# Designing a nanobody against NATD1

The target is protein NATD1 from Chrysomeloidea.

Target sequence: MARFYTIRSNIINSAIIDCASKRIFKVRLDGSENYATVGYEQIDDNTYNLVHTNIPEELQGRGLGTILAQRIFEHLVNNNKKFKLTCEFLQNVYAKKFSDKYSAYVI

Starting nanobody, numbered sequentially along the chain: QVQLVESGGGLVQSGDSLRLSCTASGRTSDIEVMGWYRQAPGKRRELVADIGDEGGTNYADSVKGRFTISRDNTKDTVYLQMNSLKPEDTAVYYCNALDIFDLREYWGKGTQVTVSS

The two are predicted to dock like this:
Amino acid sequence: MARFYTIRSNIINSAIIDCASKRIFKVRLDGSENYATVGYEQIDDNTYNLVHTNIPEELQGRGLGTILAQRIFEHLVNNNKKFKLTCEFLQNVYAKKFSDKYSAYVI
Amino acid sequence: QVQLVESGGGLVQSGDSLRLSCTASGRTSDIEVMGWYRQAPGKRRELVADIGDEGGTNYADSVKGRFTISRDNTKDTVYLQMNSLKPEDTAVYYCNALDIFDLREYWGKGTQVTVSS
């Protein structure tokens, strides 16, 4: 079954969709309504608070959340934004994997 | 850069076991996922198993209960224990690694596994 490989490839490669009306970043997993998402609050023009992460339950525990975190952090860094990590999952991933890379951008 | 080197392939009979190894070298500190894919002649490359750096595993349905993936992070090495091999398992087995820092994938050159009846 190739479904998981397709999902991993999609999280790595698909465009990040900023749905500002719902205050979420989303990345397509497979099919038209299957997304991984990160909810946010915009503190000011240059600063975001990342407040929750959602990956479908059947796909959890397989490293997809860490990939999503990297995608979203890099997106914000590339747009010269700073971010706060209220989401407990993202805080844990940041501390374990990314603190050296993004410390200048985390408040 | 990361280089992946597979070993342990060979010719065996149906019902035998084999153990594949793959060692990563180079800039390996950010490799999050390592795993095995296989490709039989005329078929698409398919996932066999992968494993994250904290031990979470994923298996193709066709190998569950027969194959076990494991990882030694101190050696940057992933293993695939293949028990109860069938002719249908005949393929080139490729090591894959995902670097979480830049999301680059790396592939080994592959090792042949041939299972005769």
């Amino acid at each position: 079954m190739a479904r998981f490989y397709t999902i991993r490839s999609n999280i790595i490669n698909s465009a990040i969709i900023d749905c500002a009306s719902k205050r979420i970043f989303k990345v397509r997993l497979d099919g038209s309504e299957n997304y991984a998402t990160v909810g946010y609050e915009q503190i000011d023009d240059n600063t975001y608070n990342l407040v929750h992460t959602n990956i479908p339950e059947e796909l959890q525990g397989r490293g997809l959340g860490t990939i999503l975190a990297q995608r979203i952090f890099e997106h914000l860094v590339n747009n010269n934004k700073k971010f706060k990590l209220t989401c407990e999952f993202l805080q844990n991933v940041y501390a374990k994997k990314f603190s050296d890379k993004y410390s200048a951008y985390v408040i | 850069q990361v280089q992946l080197v597979e070993s342990g392939g060979g010719l065996v009979q149906s019902g035998d076991s084999l153990r594949l190894s793959c060692t990563a070298s180079g800039r390996t500190s950010d490799i999050e996922v390592m795993g095995w894919y296989r490709q039989a002649p005329g078929k698409r490359r398919e996932l066999v198993a992968d494993i994250g750096d904290e031990g979470g595993t994923n298996y193709a349905d066709s190998v569950k209960g027969r194959f076990t993936i494991s990882r030694d992070n101190t050696k940057d090495t992933v293993y695939l224990q293949m028990n109860s091999l069938k002719p249908e398992d005949t393929a080139v087995y490729y090591c894959n690694a995902l670097d979480i820092f830049d999301l680059r994938e790396y592939w080994g050159k592959g090792t042949q596994v041939t299972v005769s009846s």

The structures here are computed, so every effect on binding is a prediction rather than a measurement.

## CDR1 and CDR2

Problem: What does E32D, which shortens an acidic side chain in the binder's CDR1, do?

Solution: It is predicted to be neutral. Glutamate and aspartate both form a salt bridge with target Lys97, so that pairing seems to tolerate either length. The starting design remains the running best.

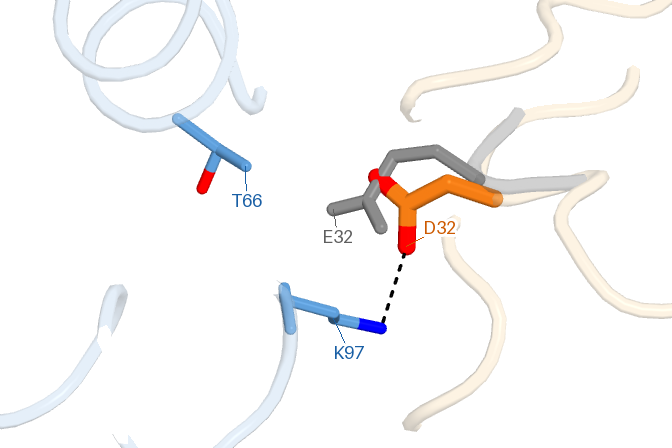
E32D beside target Thr66 and Lys97, with the old side chain gray, the new one orange and target residues blue. In every panel, a dashed line is a polar contact in that particular model; the discussion ignores those that don't recur across predictions.

Problem: How does G52F, which places an aromatic ring in CDR2, fare?

Solution: This mutation is predicted to be beneficial and enters the running best. Glycine has no lasting contact, whereas phenylalanine rests against Arg62 and Gly63 in a target loop. Gly63 has no side chain, which probably lets the ring lie close. Elsewhere, binder Asn58 gains contact with target Arg62, and binder Glu54 loses its salt bridge to target Lys96.

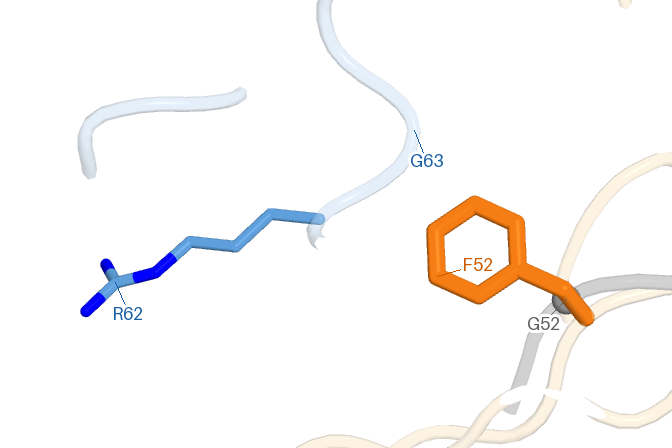
G52F with target Arg62 and Gly63.

## CDR3 against the target helices

Problem: What follows from L103V, a change to a shorter, beta-branched residue in CDR3?

Solution: A strongly deleterious effect is predicted, so leucine stays. Binder Leu103 spans Ile12, Ile67, Gln70 and Arg71 on the target's helices, while valine reaches only Ile12 and Gln70. Binder Asp50 gains a salt bridge to target Arg8, and binder Glu105 meets target Ile12, but these apparently cannot replace the lost packing.

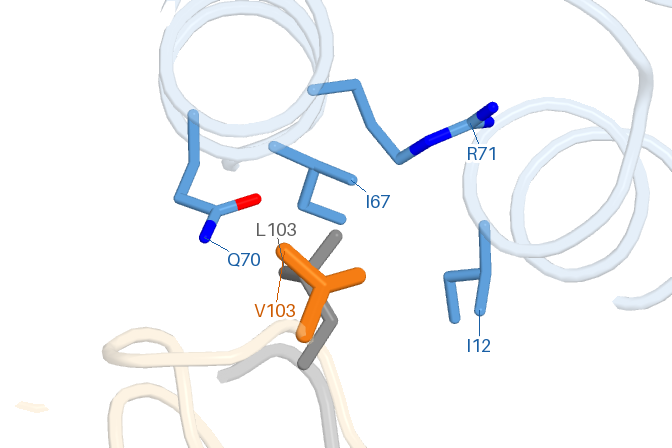
L103V among target Ile12, Ile67, Gln70 and Arg71.

Problem: I100V removes one carbon from a CDR3 side chain. What is the effect?

Solution: It is predicted to be deleterious and is not kept. Isoleucine lies against target Thr66, Ile67 and Phe98, but valine retains only Phe98. The extra carbon likely helps fill this largely nonpolar patch.

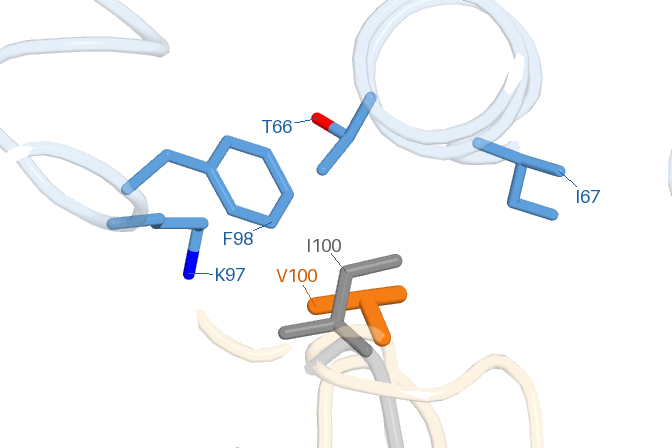
I100V near target Thr66, Ile67, Lys97 and Phe98.

## CDR1 and CDR3 side chains

Problem: What happens when E32Y trades the CDR1 acid for an aromatic residue?

Solution: The trade is predicted to be beneficial, and Tyr32 is carried forward. In place of the salt bridge to target Lys97, tyrosine covers target Gly63, Thr66 and Lys97 and hydrogen-bonds to Thr66. Burying this surface may be worth more than the charge pair. Meanwhile, binder Trp107 picks up target Phe4, and binder Asn58 loses its packing against target Arg62.

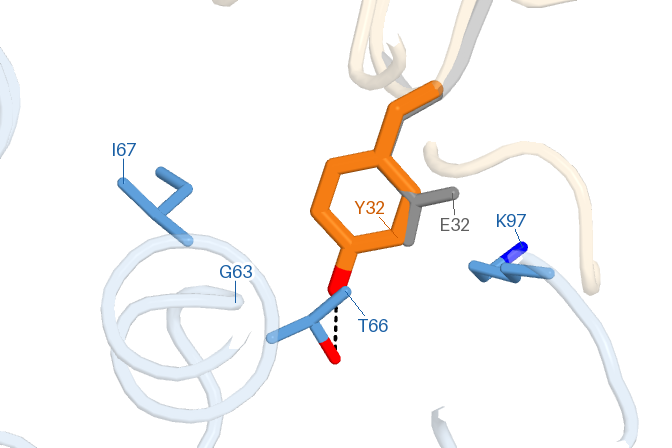
E32Y with target Gly63, Thr66, Ile67 and Lys97.

Problem: How does CDR3 respond to the methyl side chain of L103A?

Solution: The prediction is strongly deleterious, and the running best stands. Leucine now contacts target Ile67, Gln70 and Arg71. The alanine variant has no reliable modeled binding arrangement, so lost packing is only an inference, though it agrees with the valine result.

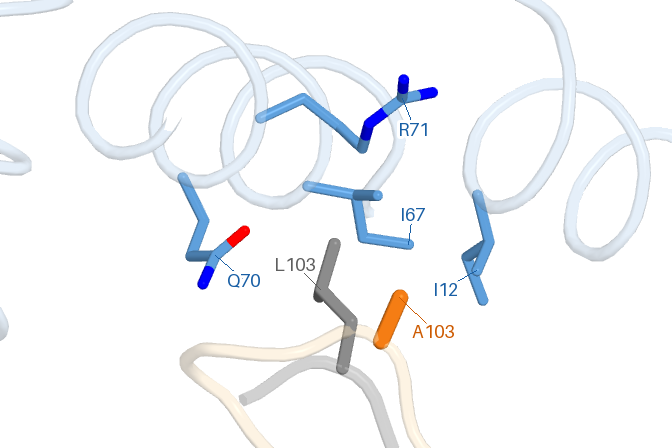
L103A laid onto the earlier design's pose, with target Ile12, Ile67, Gln70 and Arg71.

Problem: Y32S puts a small, hydroxyl-bearing residue in CDR1. How does it compare?

Solution: Serine is predicted to be highly deleterious, so tyrosine remains. The packing against target Gly63, Thr66 and Lys97 and the hydrogen bond to Thr66 all disappear, with nothing steady in their place. Serine is probably too short to reach.

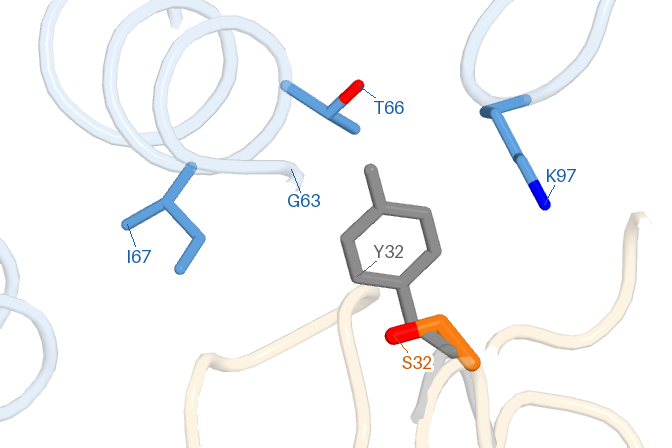
Y32S beside target Gly63, Thr66, Ile67 and Lys97.

## The CDR2 edge and CDR1

Problem: What comes of removing a CDR2 side chain with N58G?

Solution: The mutation is predicted to be neutral and is not adopted. Asparagine only grazes target Gly61 and Arg62, so little seems lost when glycine makes no stable contact. Binder Tyr37 meets target Tyr5, and binder Trp107 shifts from target Phe4 to Tyr5, without evident net effect.

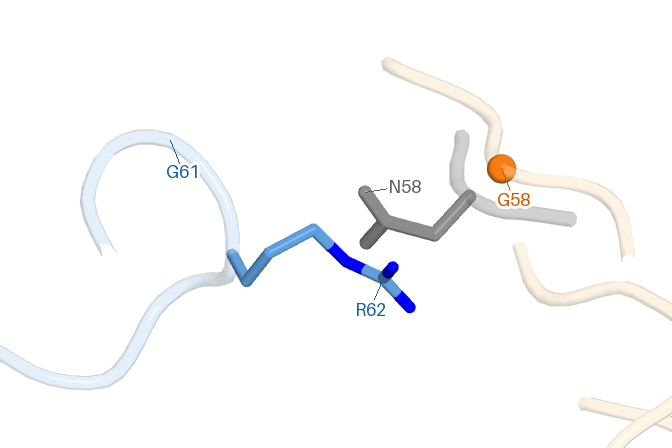
N58G next to target Gly61 and Arg62.

Problem: Y32L makes the CDR1 side chain aliphatic. What is the result?

Solution: A neutral effect is predicted, and the running best keeps tyrosine. Of tyrosine's three target partners, leucine retains only Thr66, without the hydrogen bond. Binder Asn58 regains target Arg62, while binder Trp107 leaves target Phe4. This round suggests that nonpolar bulk matters more here than a ring or hydroxyl.

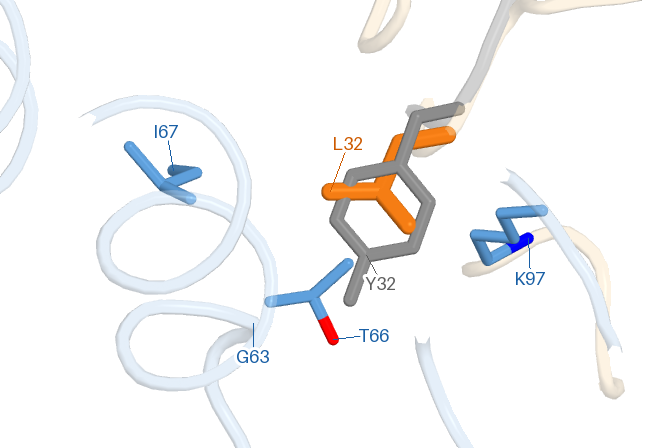
Y32L with target Gly63, Thr66, Ile67 and Lys97.

Problem: How does Y32T, offering both a methyl and a hydroxyl, perform?

Solution: It is predicted to be deleterious and is set aside. Tyrosine's packing and hydrogen bond give way to a faint touch on target Lys97, and binder Trp107 loses target Phe4. Threonine ranks between serine and leucine, consistent with a need for nonpolar reach.

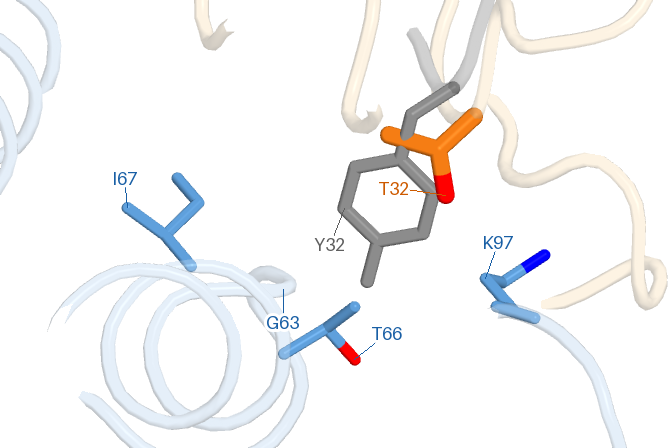
Y32T near target Gly63, Thr66, Ile67 and Lys97.

## CDR3 around target Arg8

Problem: L98I swaps a CDR3 leucine for its isomer. What happens?

Solution: The swap is predicted to be strongly deleterious, and leucine is retained. Binder Leu98 nestles against target Arg8, Ile12 and Ile67, but the isoleucine variant cannot be placed with confidence. Branching nearer the backbone may fit poorly, though there are no new contacts to confirm this.

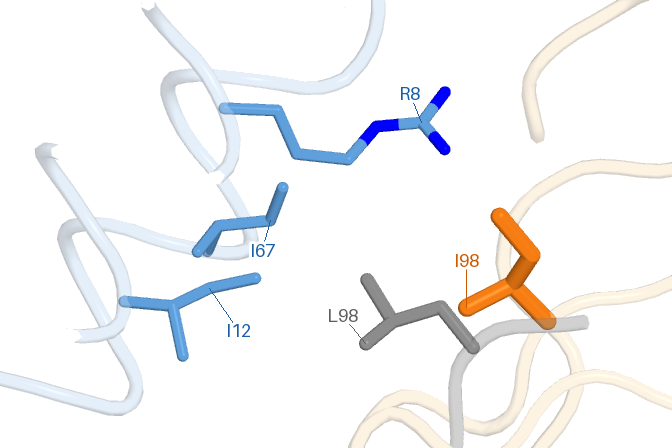
L98I among target Arg8, Ile12 and Ile67.

Problem: What does E105D, with the same charge on a shorter CDR3 side chain, do?

Solution: Its predicted effect is highly deleterious, so glutamate stays. Both acids form a salt bridge with target Arg8, but only glutamate also leans on target Ile12. Binder Trp107 loses target Phe4, binder Tyr37 gains target Tyr5, and binder Tyr32 adds a hydrogen bond to the backbone of target Gly63. Lost packing may contribute, but the contacts do not fully explain so large an effect.

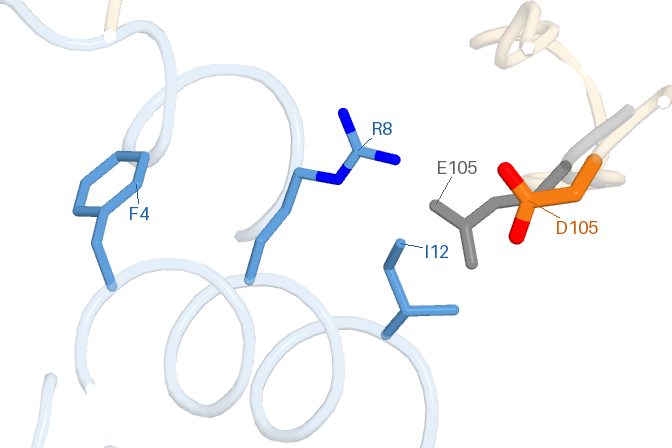
E105D with target Phe4, Arg8 and Ile12.

## CDR1 and CDR3 on the helical surface

Problem: How does an acid fare in CDR1 when introduced as Y32D?

Solution: It is predicted to be strongly deleterious and is discarded. Tyrosine covers target Gly63, Thr66 and Lys97, whereas aspartate yields no dependable pose. Aspartate earlier matched glutamate, but this round compares it with tyrosine, whose nonpolar bulk it presumably cannot replace.

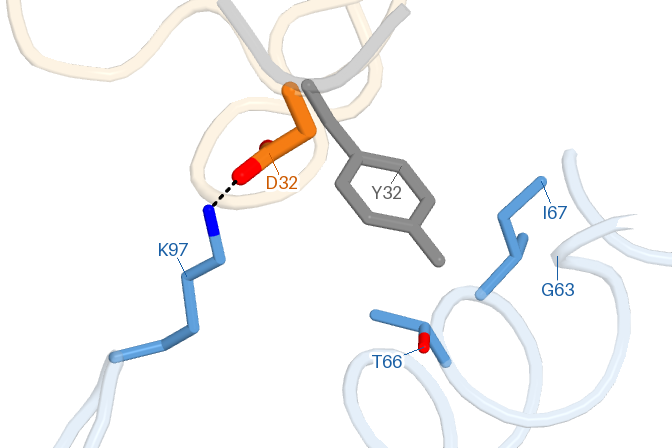
Y32D beside target Gly63, Thr66, Ile67 and Lys97.

Problem: L103M gives CDR3 a longer, unbranched side chain. What is the outcome?

Solution: Methionine is predicted to be deleterious, and Leu103 stays in the binder. It keeps leucine's contacts with target Ile67, Gln70 and Arg71 and adds Ile12, so the contacts alone do not explain the result. Its flexibility or shape may carry a cost, though a smaller one than shortening to valine or alanine.

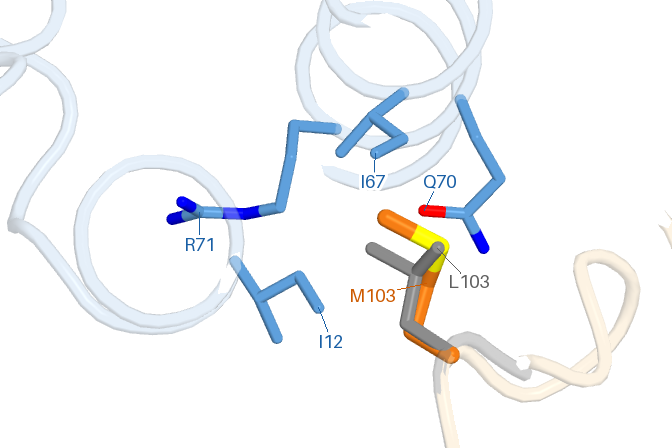
L103M among target Ile12, Ile67, Gln70 and Arg71.

## CDR3 beside target Lys101

Problem: What follows when F101Q replaces a CDR3 ring with a polar amide?

Solution: The mutation is predicted to be beneficial and joins the running best. The residue's backbone still hydrogen-bonds to target Gln70 and Lys101. Phenylalanine's packing against Lys101 is gone, but glutamine hydrogen-bonds to the backbone of target Lys97 and lies against target Phe98. Binder Trp107 loses target Phe4. A slender side chain that can donate a hydrogen bond appears to suit this site.

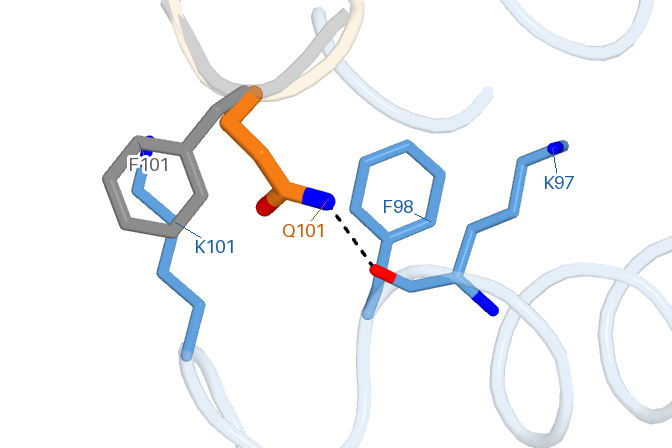
F101Q with target Lys97, Phe98 and Lys101.

Problem: How does Q101W, which brings an indole ring to that position, compare?

Solution: A strongly deleterious effect is predicted, and glutamine is kept. Glutamine engages target Gln70, Lys97, Phe98 and Lys101, while the tryptophan variant's placement is uncertain. The rigid indole may be too bulky, or unable to reproduce glutamine's bond to the target backbone.

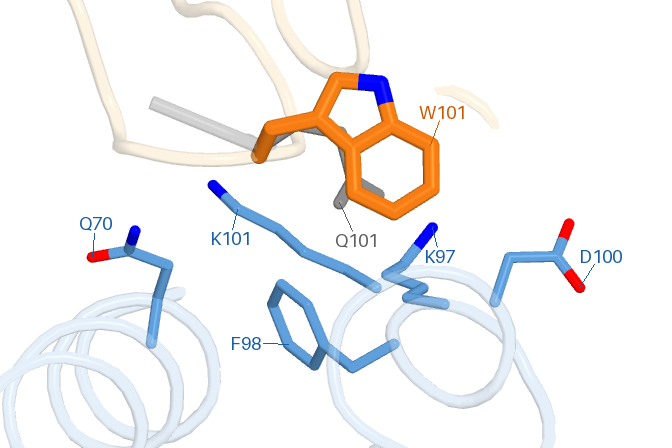
Q101W laid onto the earlier design's pose, with target Gln70, Lys97, Phe98, Asp100 and Lys101.

## The whole interface

The best design overall carries E32Y, G52F and F101Q. It is predicted to be far better than the start, and its interface is modeled with confidence.

Final sequence: QVQLVESGGGLVQSGDSLRLSCTASGRTSDIYVMGWYRQAPGKRRELVADIFDEGGTNYADSVKGRFTISRDNTKDTVYLQMNSLKPEDTAVYYCNALDIQDLREYWGKGTQVTVSS

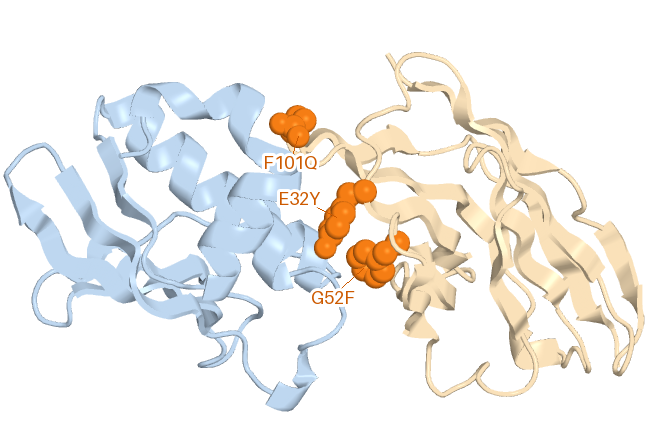
The final complex, with the target pale blue, the binder pale orange and side chains that differ from the start as orange spheres.

The predictions favor a closely fitted hydrophobic CDR3, with binder Leu98, Ile100 and Leu103 gathered around target Ile67. They also favor a sizeable, largely nonpolar residue at binder position 32, either tyrosine or leucine, and phenylalanine over glycine at position 52, against target Arg62 and Gly63.

Polar contacts complete the modeled interface. Binder Gln101 bonds to the target backbone, binder Asp53 pairs with target Lys97, and binder Asn96 and Glu105 engage target Arg8, although Asp53 and Asn96 are untested by mutation.

In the binder, the predictions argue against small polar or acidic residues at 32, bulky aromatics at 101, a shorter acid at 105, and even the conservative replacements tried at 98, 100 and 103.